# Side-chain replacements in a minibinder against bacteriohemerythrin

The starting design was an 81-residue helical minibinder that laid its second and third helices against a largely helical face of bacteriohemerythrin from Betaproteobacteria. Nothing was measured in the laboratory: every structure and every effect described here came from computational prediction.

Target sequence: MALLNWKADYCTGNAKIDEDHRALFERVNDFHFAWQQNRDRKDIARVLNRLVEYAEEHFAREEEIMRASGYPGLARHQAIHEALFEQIFVLQGHFEDGRIRIDRDTVDFLRGWLVDHIVGEDMKFAAYVESGDEPAPARQASDIDVV

Starting binder sequence: NEVLREFDRQMERLAPRARRAGISPERFRRFHQRARRRFRRRYEDKVAAGVPTEELLRFARDMAEEKVARLLRYHRRMLSR

Here is the predicted structure of the unmutated complex.
């Protein structure tokens, strides 16, 4: 059984963003499956690296789509993406260095890392595009990134 | 490219701090490369907005410090679990 099951409720309505989100689900499911199959650490590390690389590419594409649309929440969203990426980057490093083993908490972290962002933040952008009534961005993004 | 060079200088200055925390030079190099790409985009936005060069240099220094501080915070939290 896959760790993540795609639901229609996750669709933002932007074809490229939704395609990326489905691909991210696949990469998290591939990581979970590799762990369940007791694959060796190098194989799991390769799958995790593909997830990390794809996440970076997706965040960049999503931010450019938001920039092109004039989304007022872009700076705040970029800061959230930075934090999300840094978390998985650190996880990857600890795993590659043999400092941690993959366990249920790791799997739960990845599920929340992806789904909570889509439901909580990417859907705000979807609402903005659909109706143009998206909430104004929180205050200056400088509180997070000195922008 | 003066501002980007300042960002790179600051990341290099901060690299020993990451090594002392147990982050390998290779992992820090990858972190630096990614942080540079994101910094470049934000720097370009500020240039387009007319931000003066001295302020951009300060931004580069502050950003490098902030990113490394955040990296180290997550790194330590992961170890403490």

One end of the target site was strongly acidic. There, binder R34 and R37 paired with target E56, while binder R38, R42, K67 and R70 gathered around target E63, E82 and E86. The middle was more hydrophobic, with binder F31 and L71 resting on target F89, and binder Y74 and M78 on target V90. At the other end, binder H75 and L79 met target H94, and binder R27 and R30 reached target E96.

1. R27I, in the binder's second helix, was predicted to impair binding. The arginine had lain across target F89 and G93, hydrogen-bonded to the F89 backbone and formed a salt bridge with target E96. Isoleucine kept only the packing against F89, and elsewhere binder R70 lost its bridge to target E82. Hydrophobic contact alone seemed a poor substitute for a long side chain with a polar tip, and the starting design remained the running best.

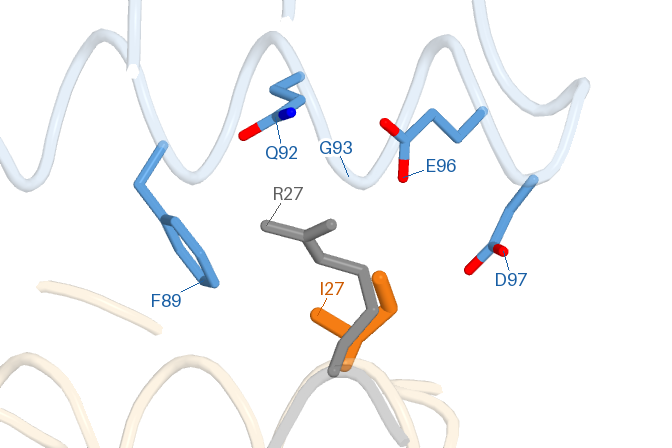
R27I beside target F89, G93 and E96, with the old side chain in gray, the new one in orange and target residues in blue. Dashes in these pictures mark polar contacts in a single prediction; the description keeps to bonds found in a majority of the models.

2. With R27V, predicted binding was impaired severely. Valine touched target F89 and G93 but could make neither of the arginine's polar interactions, and binder H75 also lost a backbone hydrogen bond with target H94. The missing polar tip was again a likely cause, although the contacts did not clearly explain why valine cost so much more than isoleucine. R27 stayed.

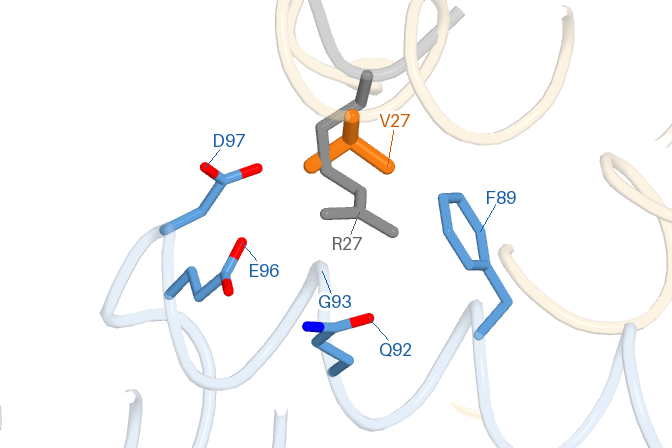
R27V shown with target F89, Q92, G93, E96 and D97.

3. R38V, farther along the second helix, was predicted to improve binding. The arginine had bridged target E63 and E82 and hydrogen-bonded to the backbone of target Q78, whereas valine simply rested against E82. Binder R42 and R70 also lost their bridges to that glutamate, and binder R34 came off target F89, so the contacts offered no direct explanation for the gain. Perhaps a compact, neutral residue relieved crowding among the binder's many positive side chains. This mutant became the running best.

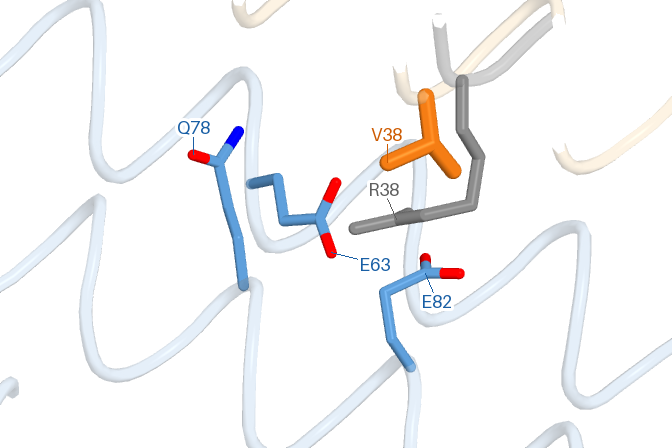
R38V near target E63, Q78 and E82.

4. Adding H75W, in the third helix, improved predicted binding. Histidine had contacted only target H94, through packing and a backbone hydrogen bond. Tryptophan preserved both and extended over target V90 and G93. A glycine leaves a shallow opening on a helix surface, and the broad indole ring plausibly covered it better. Nearby, binder R27 gained a salt bridge with target D97 and lost its hydrogen bond to the backbone of target F89, while binder R30 stopped touching F89. Binder R81 also picked up target D105. H75W was carried forward with R38V.

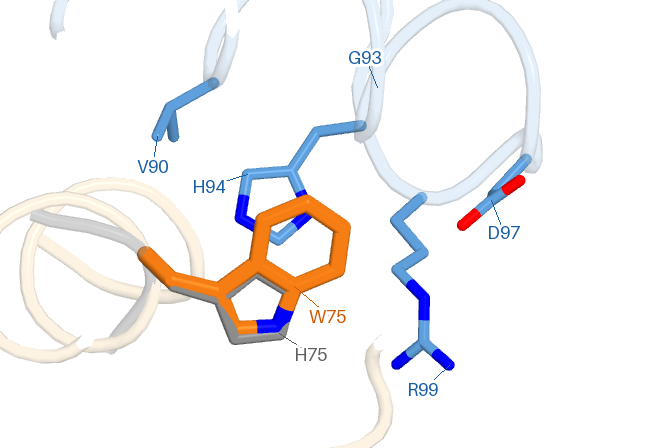
H75W among target V90, G93, H94, D97 and R99.

5. R27Q left predicted binding about where it was. In place of the arginine's packing on target F89 and G93 and its salt bridges with target E96 and D97, glutamine hydrogen-bonded to both carboxylates and to the G93 backbone. Salt bridges from binder D45, K67 and R81 to target R67, E82 and D105, respectively, also dropped out. Set beside isoleucine and valine, which had been tried in the starting design, this suggested that position 27 needed polar reach more than a positive charge. The running best kept its arginine.

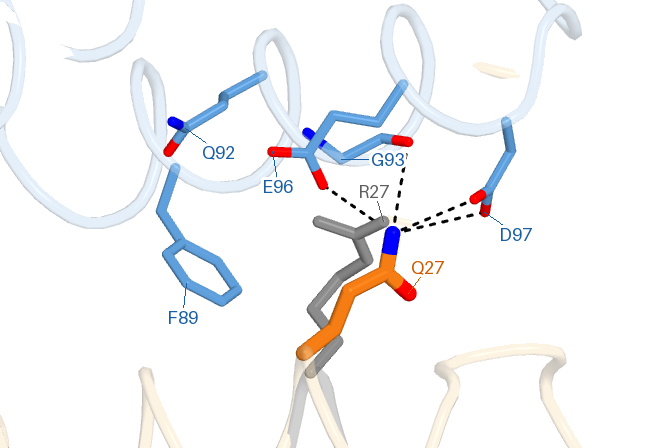
R27Q alongside target F89, G93, E96 and D97.

6. The replacement R30Y, about a helical turn away, was predicted to impair binding. Arginine's contact in the running best was a salt bridge with target E96. Tyrosine gave that up, instead packing against target F85 and F89 and hydrogen-bonding to target E56. Although the ring found new partners, they apparently did not make up for the charge pairing at that edge of the site, and the mutant was set aside.

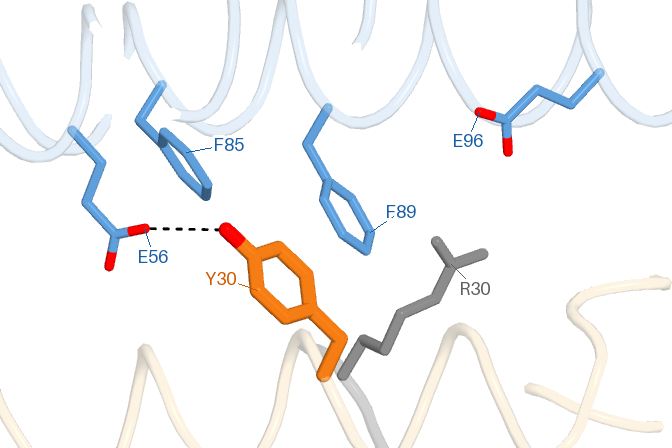
R30Y with target E56, F85, F89 and E96.

7. Predicted binding was impaired by F31W. The phenylalanine sat in the middle of the interface against target E86 and F89, and tryptophan touched the same pair. The differences lay around it: binder L71 lost contact with target F89 while binder R30 gained it, and binder R81 let go of target D105. The larger ring may have disturbed the way the two binder helices closed around F89. F31 was retained.

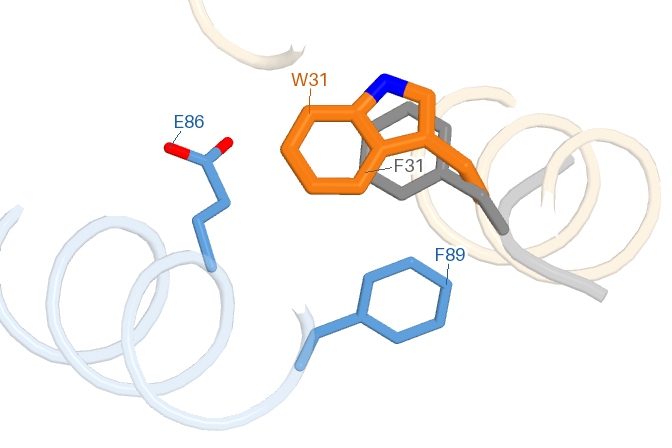
F31W against target E86 and F89.

8. R34Y, on the next turn of the second helix, was predicted to improve binding. Arginine had packed against target E56 and F85 and formed a salt bridge with E56. Tyrosine lost the bridge but kept the packing, and it also lay against target E86 and hydrogen-bonded to it. Binder R30 regained target F89, while the bridge from binder R81 to target D105 disappeared. A rigid ring with a hydroxyl probably suited this mixed aromatic and acidic patch, particularly with binder R37 available to pair with E56. The running best now carried R34Y, R38V and H75W.

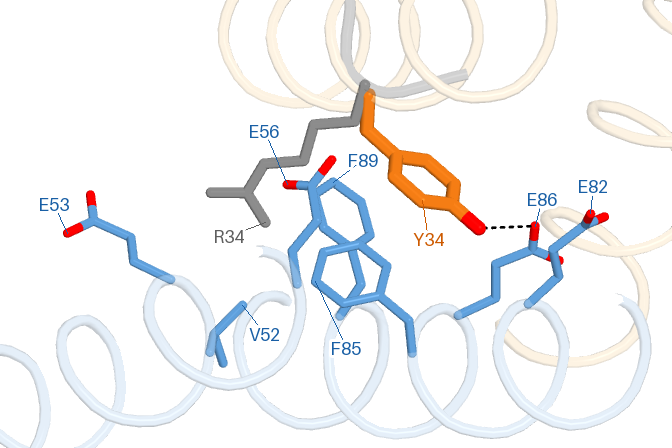
R34Y amid target residues including E56, F85, E86 and F89.

9. R70V, in the third helix, made no appreciable difference to predicted binding. The arginine bridged target E82 and E86 in the running best, whereas valine only grazed E86, and binder R42 lost its packing against target Q78. Those bridges appeared dispensable, possibly because binder K67 served the same two glutamates. With no gain, the replacement was not carried forward.

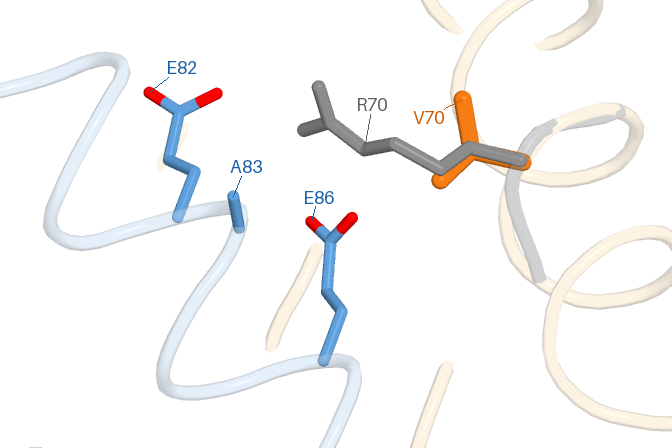
R70V facing target E82, A83 and E86.

10. The R42K mutant was predicted to bind about as well as the running best. Arginine, late in the second helix, had touched target Q78 and formed a salt bridge with target E82. Lysine held the bridge without the Q78 contact, which suggested that this packing mattered little and that either positive side chain would serve. R42 remained.

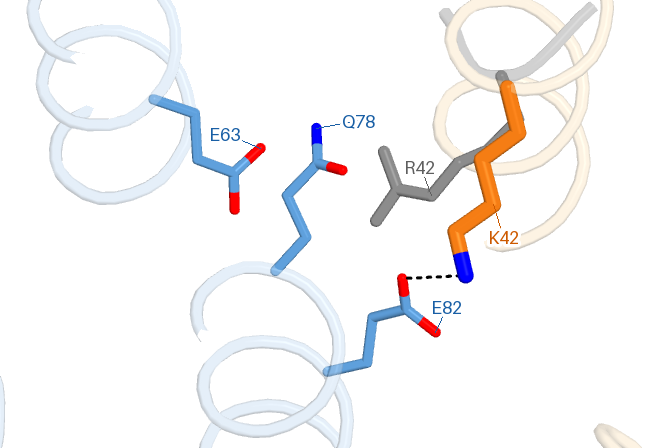
R42K next to target E63, Q78 and E82.

11. Y34K was predicted to impair binding. Lysine behaved much like the original arginine, packing against target E56, F85 and F89 and restoring the salt bridge with E56. It lost the tyrosine's packing and hydrogen bond at target E86, although binder R70 now leaned on that residue. Both flexible, positive side chains had thus fared worse than tyrosine, supporting the idea that the ring and its reach to E86 were worth more than a charge pair with E56. Y34 was kept.

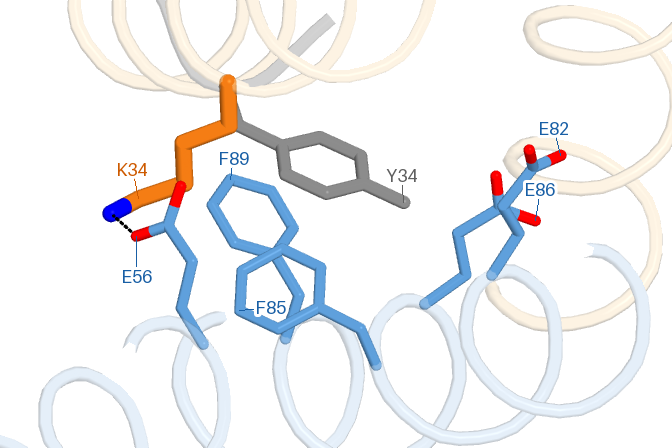
Y34K shown with target E56, E82, F85, E86 and F89.

12. F31L impaired binding in the prediction. Leucine still met target F89 but no longer reached target E86. The neighbouring binder Y34 lost its hydrogen bond to E86 and binder R42 came off target Q78, while binder R30 gained a hydrogen bond to target N49. Hydrophobicity alone seemed insufficient at position 31, where the phenyl ring may both have filled the space and helped to position the tyrosine. The running best was unchanged.

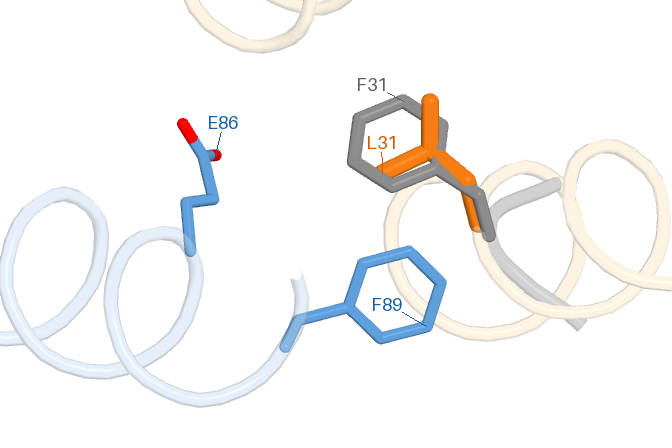
F31L beside target E86 and F89.

13. M78R, near the end of the third helix, was essentially neutral for predicted binding. Methionine had lain across target V90, L91 and H94, whereas arginine found no lasting partner on the target. Binder W75 gained contact with target R99, which may have offset the loss, or the methionine's packing may simply have contributed little. The mutant was not adopted.

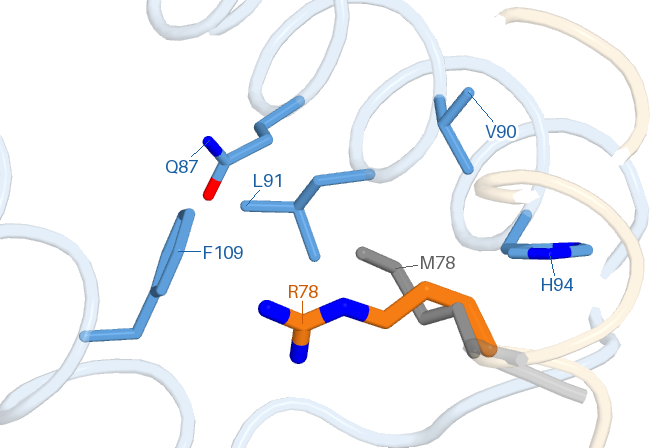
M78R near target Q87, V90, L91, H94 and F109.

14. Predicted binding also held steady with M78L. Leucine reproduced the methionine's contacts with target V90, L91 and H94, as might be expected from a hydrophobic residue of similar size. Since keeping these contacts and losing them had given much the same result, position 78 looked tolerant. The running best retained M78.

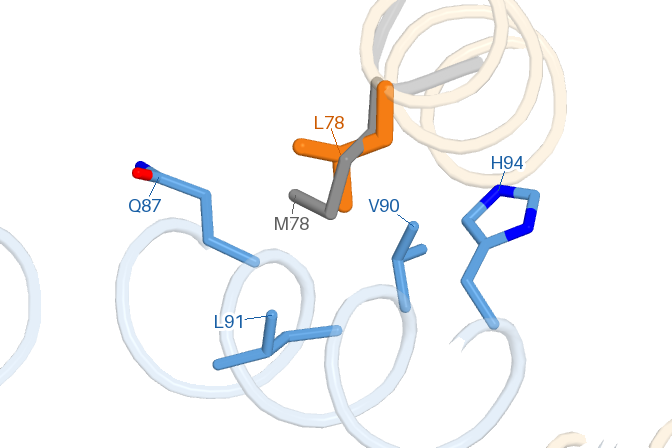
M78L against target Q87, V90, L91 and H94.

15. F31V was predicted to impair binding greatly. Valine touched target F89 but fell short of target E86, and binder L71 and R42 lost their packing against target F89 and Q78, respectively. A small, beta-branched residue probably left the centre underfilled, and it is also less favourable in a helix. With tryptophan, leucine and valine all doing worse, the position appeared to depend on the size and shape of phenylalanine, which stayed.

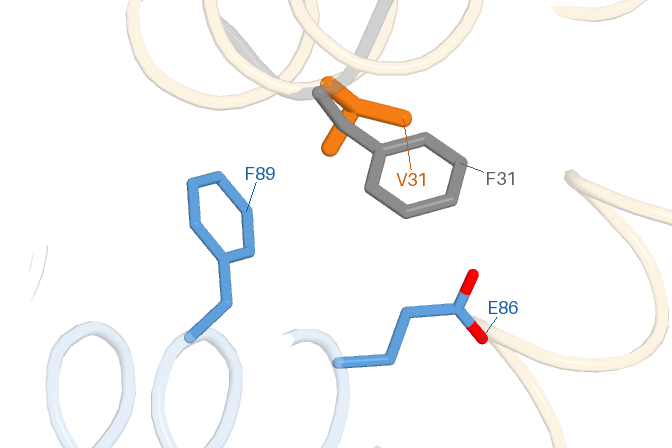
F31V with target E86 and F89.

16. Y74P, within the third helix, impaired predicted binding. Tyrosine had rested on target E86, Q87 and V90; proline made no persistent contact, and the binder shifted on the target. Binder R27 and R30 lost their salt bridges with target D97 and E96, and binder F31 came away from target E86. In the new position, R27 found target Q92 and the backbone of target F89, while R30 found target N49. Proline cannot donate a backbone hydrogen bond, so distortion of the helix may have compounded the lost packing. The replacement was dropped.

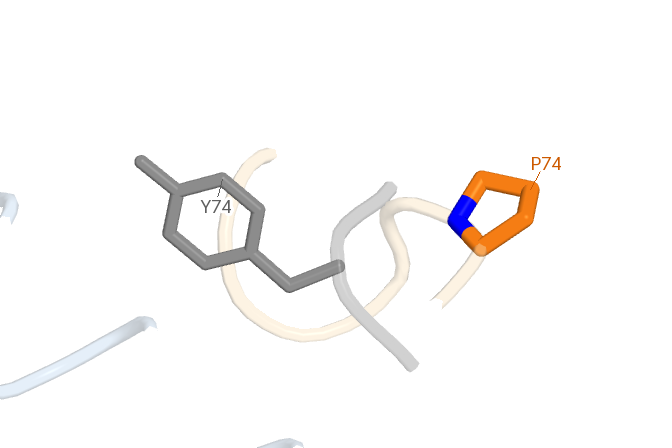
Y74P with the old binder superimposed on the new pose, and no target residue near enough to be drawn.

17. With Y74R, predicted binding was about the same as for the running best. Arginine packed against target E86, Q87 and V90 just as tyrosine had, and formed no salt bridge despite the nearby glutamate. Together with the proline result, this suggested that position 74 needed a helix-compatible residue long enough to cover the patch, though not necessarily an aromatic one. Y74 was left in place.

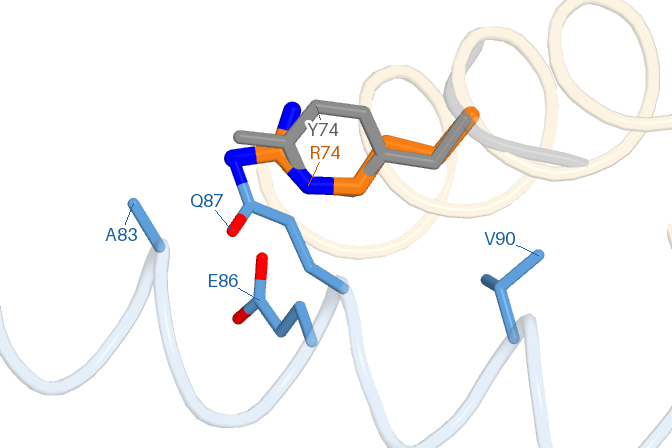
Y74R alongside target A83, E86, Q87 and V90.

The best design overall carried R34Y, R38V and H75W. It was predicted to bind far better than the starting design, and its interface was modelled with confidence.

Final binder sequence: NEVLREFDRQMERLAPRARRAGISPERFRRFHQYARRVFRRRYEDKVAAGVPTEELLRFARDMAEEKVARLLRYWRRMLSR

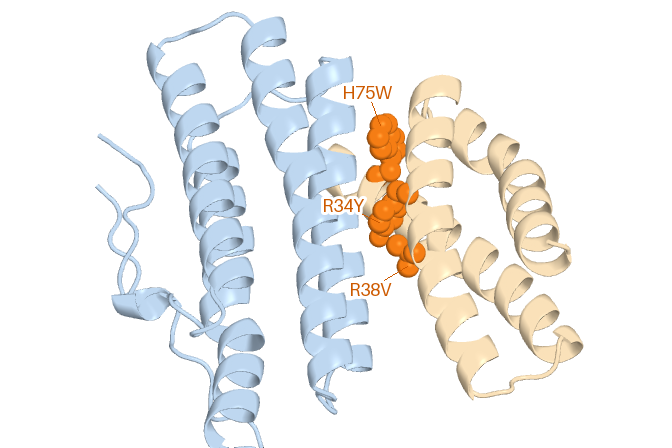
The whole final complex, with the target in pale blue, the binder in pale orange and the side chains that differ from the start as orange spheres.

Against this target, the predictions favoured a binder with well-fitted aromatic residues along the target helix from F85 to H94. That meant phenylalanine at binder position 31 against target E86 and F89, tyrosine at 34 packing on target F85 and hydrogen-bonding to E86, and tryptophan at 75 spanning target V90, G93 and H94. Beside target E96 and D97 they favoured long polar side chains, with arginine or glutamine at binder position 27 and arginine over tyrosine at 30.

Around target E82, more salt bridges did not mean better predicted binding: valine was preferred to arginine at binder position 38 and tolerated at 70, and lysine served at 42. Binder position 78 accepted leucine or arginine, and 74 accepted an arginine that preserved its packing. What the predictions argued against in the binder was a branched hydrophobic residue at 27, giving up the salt bridge at 30, a larger or smaller side chain at 31, a flexible positive residue at 34, and proline in the helix at 74.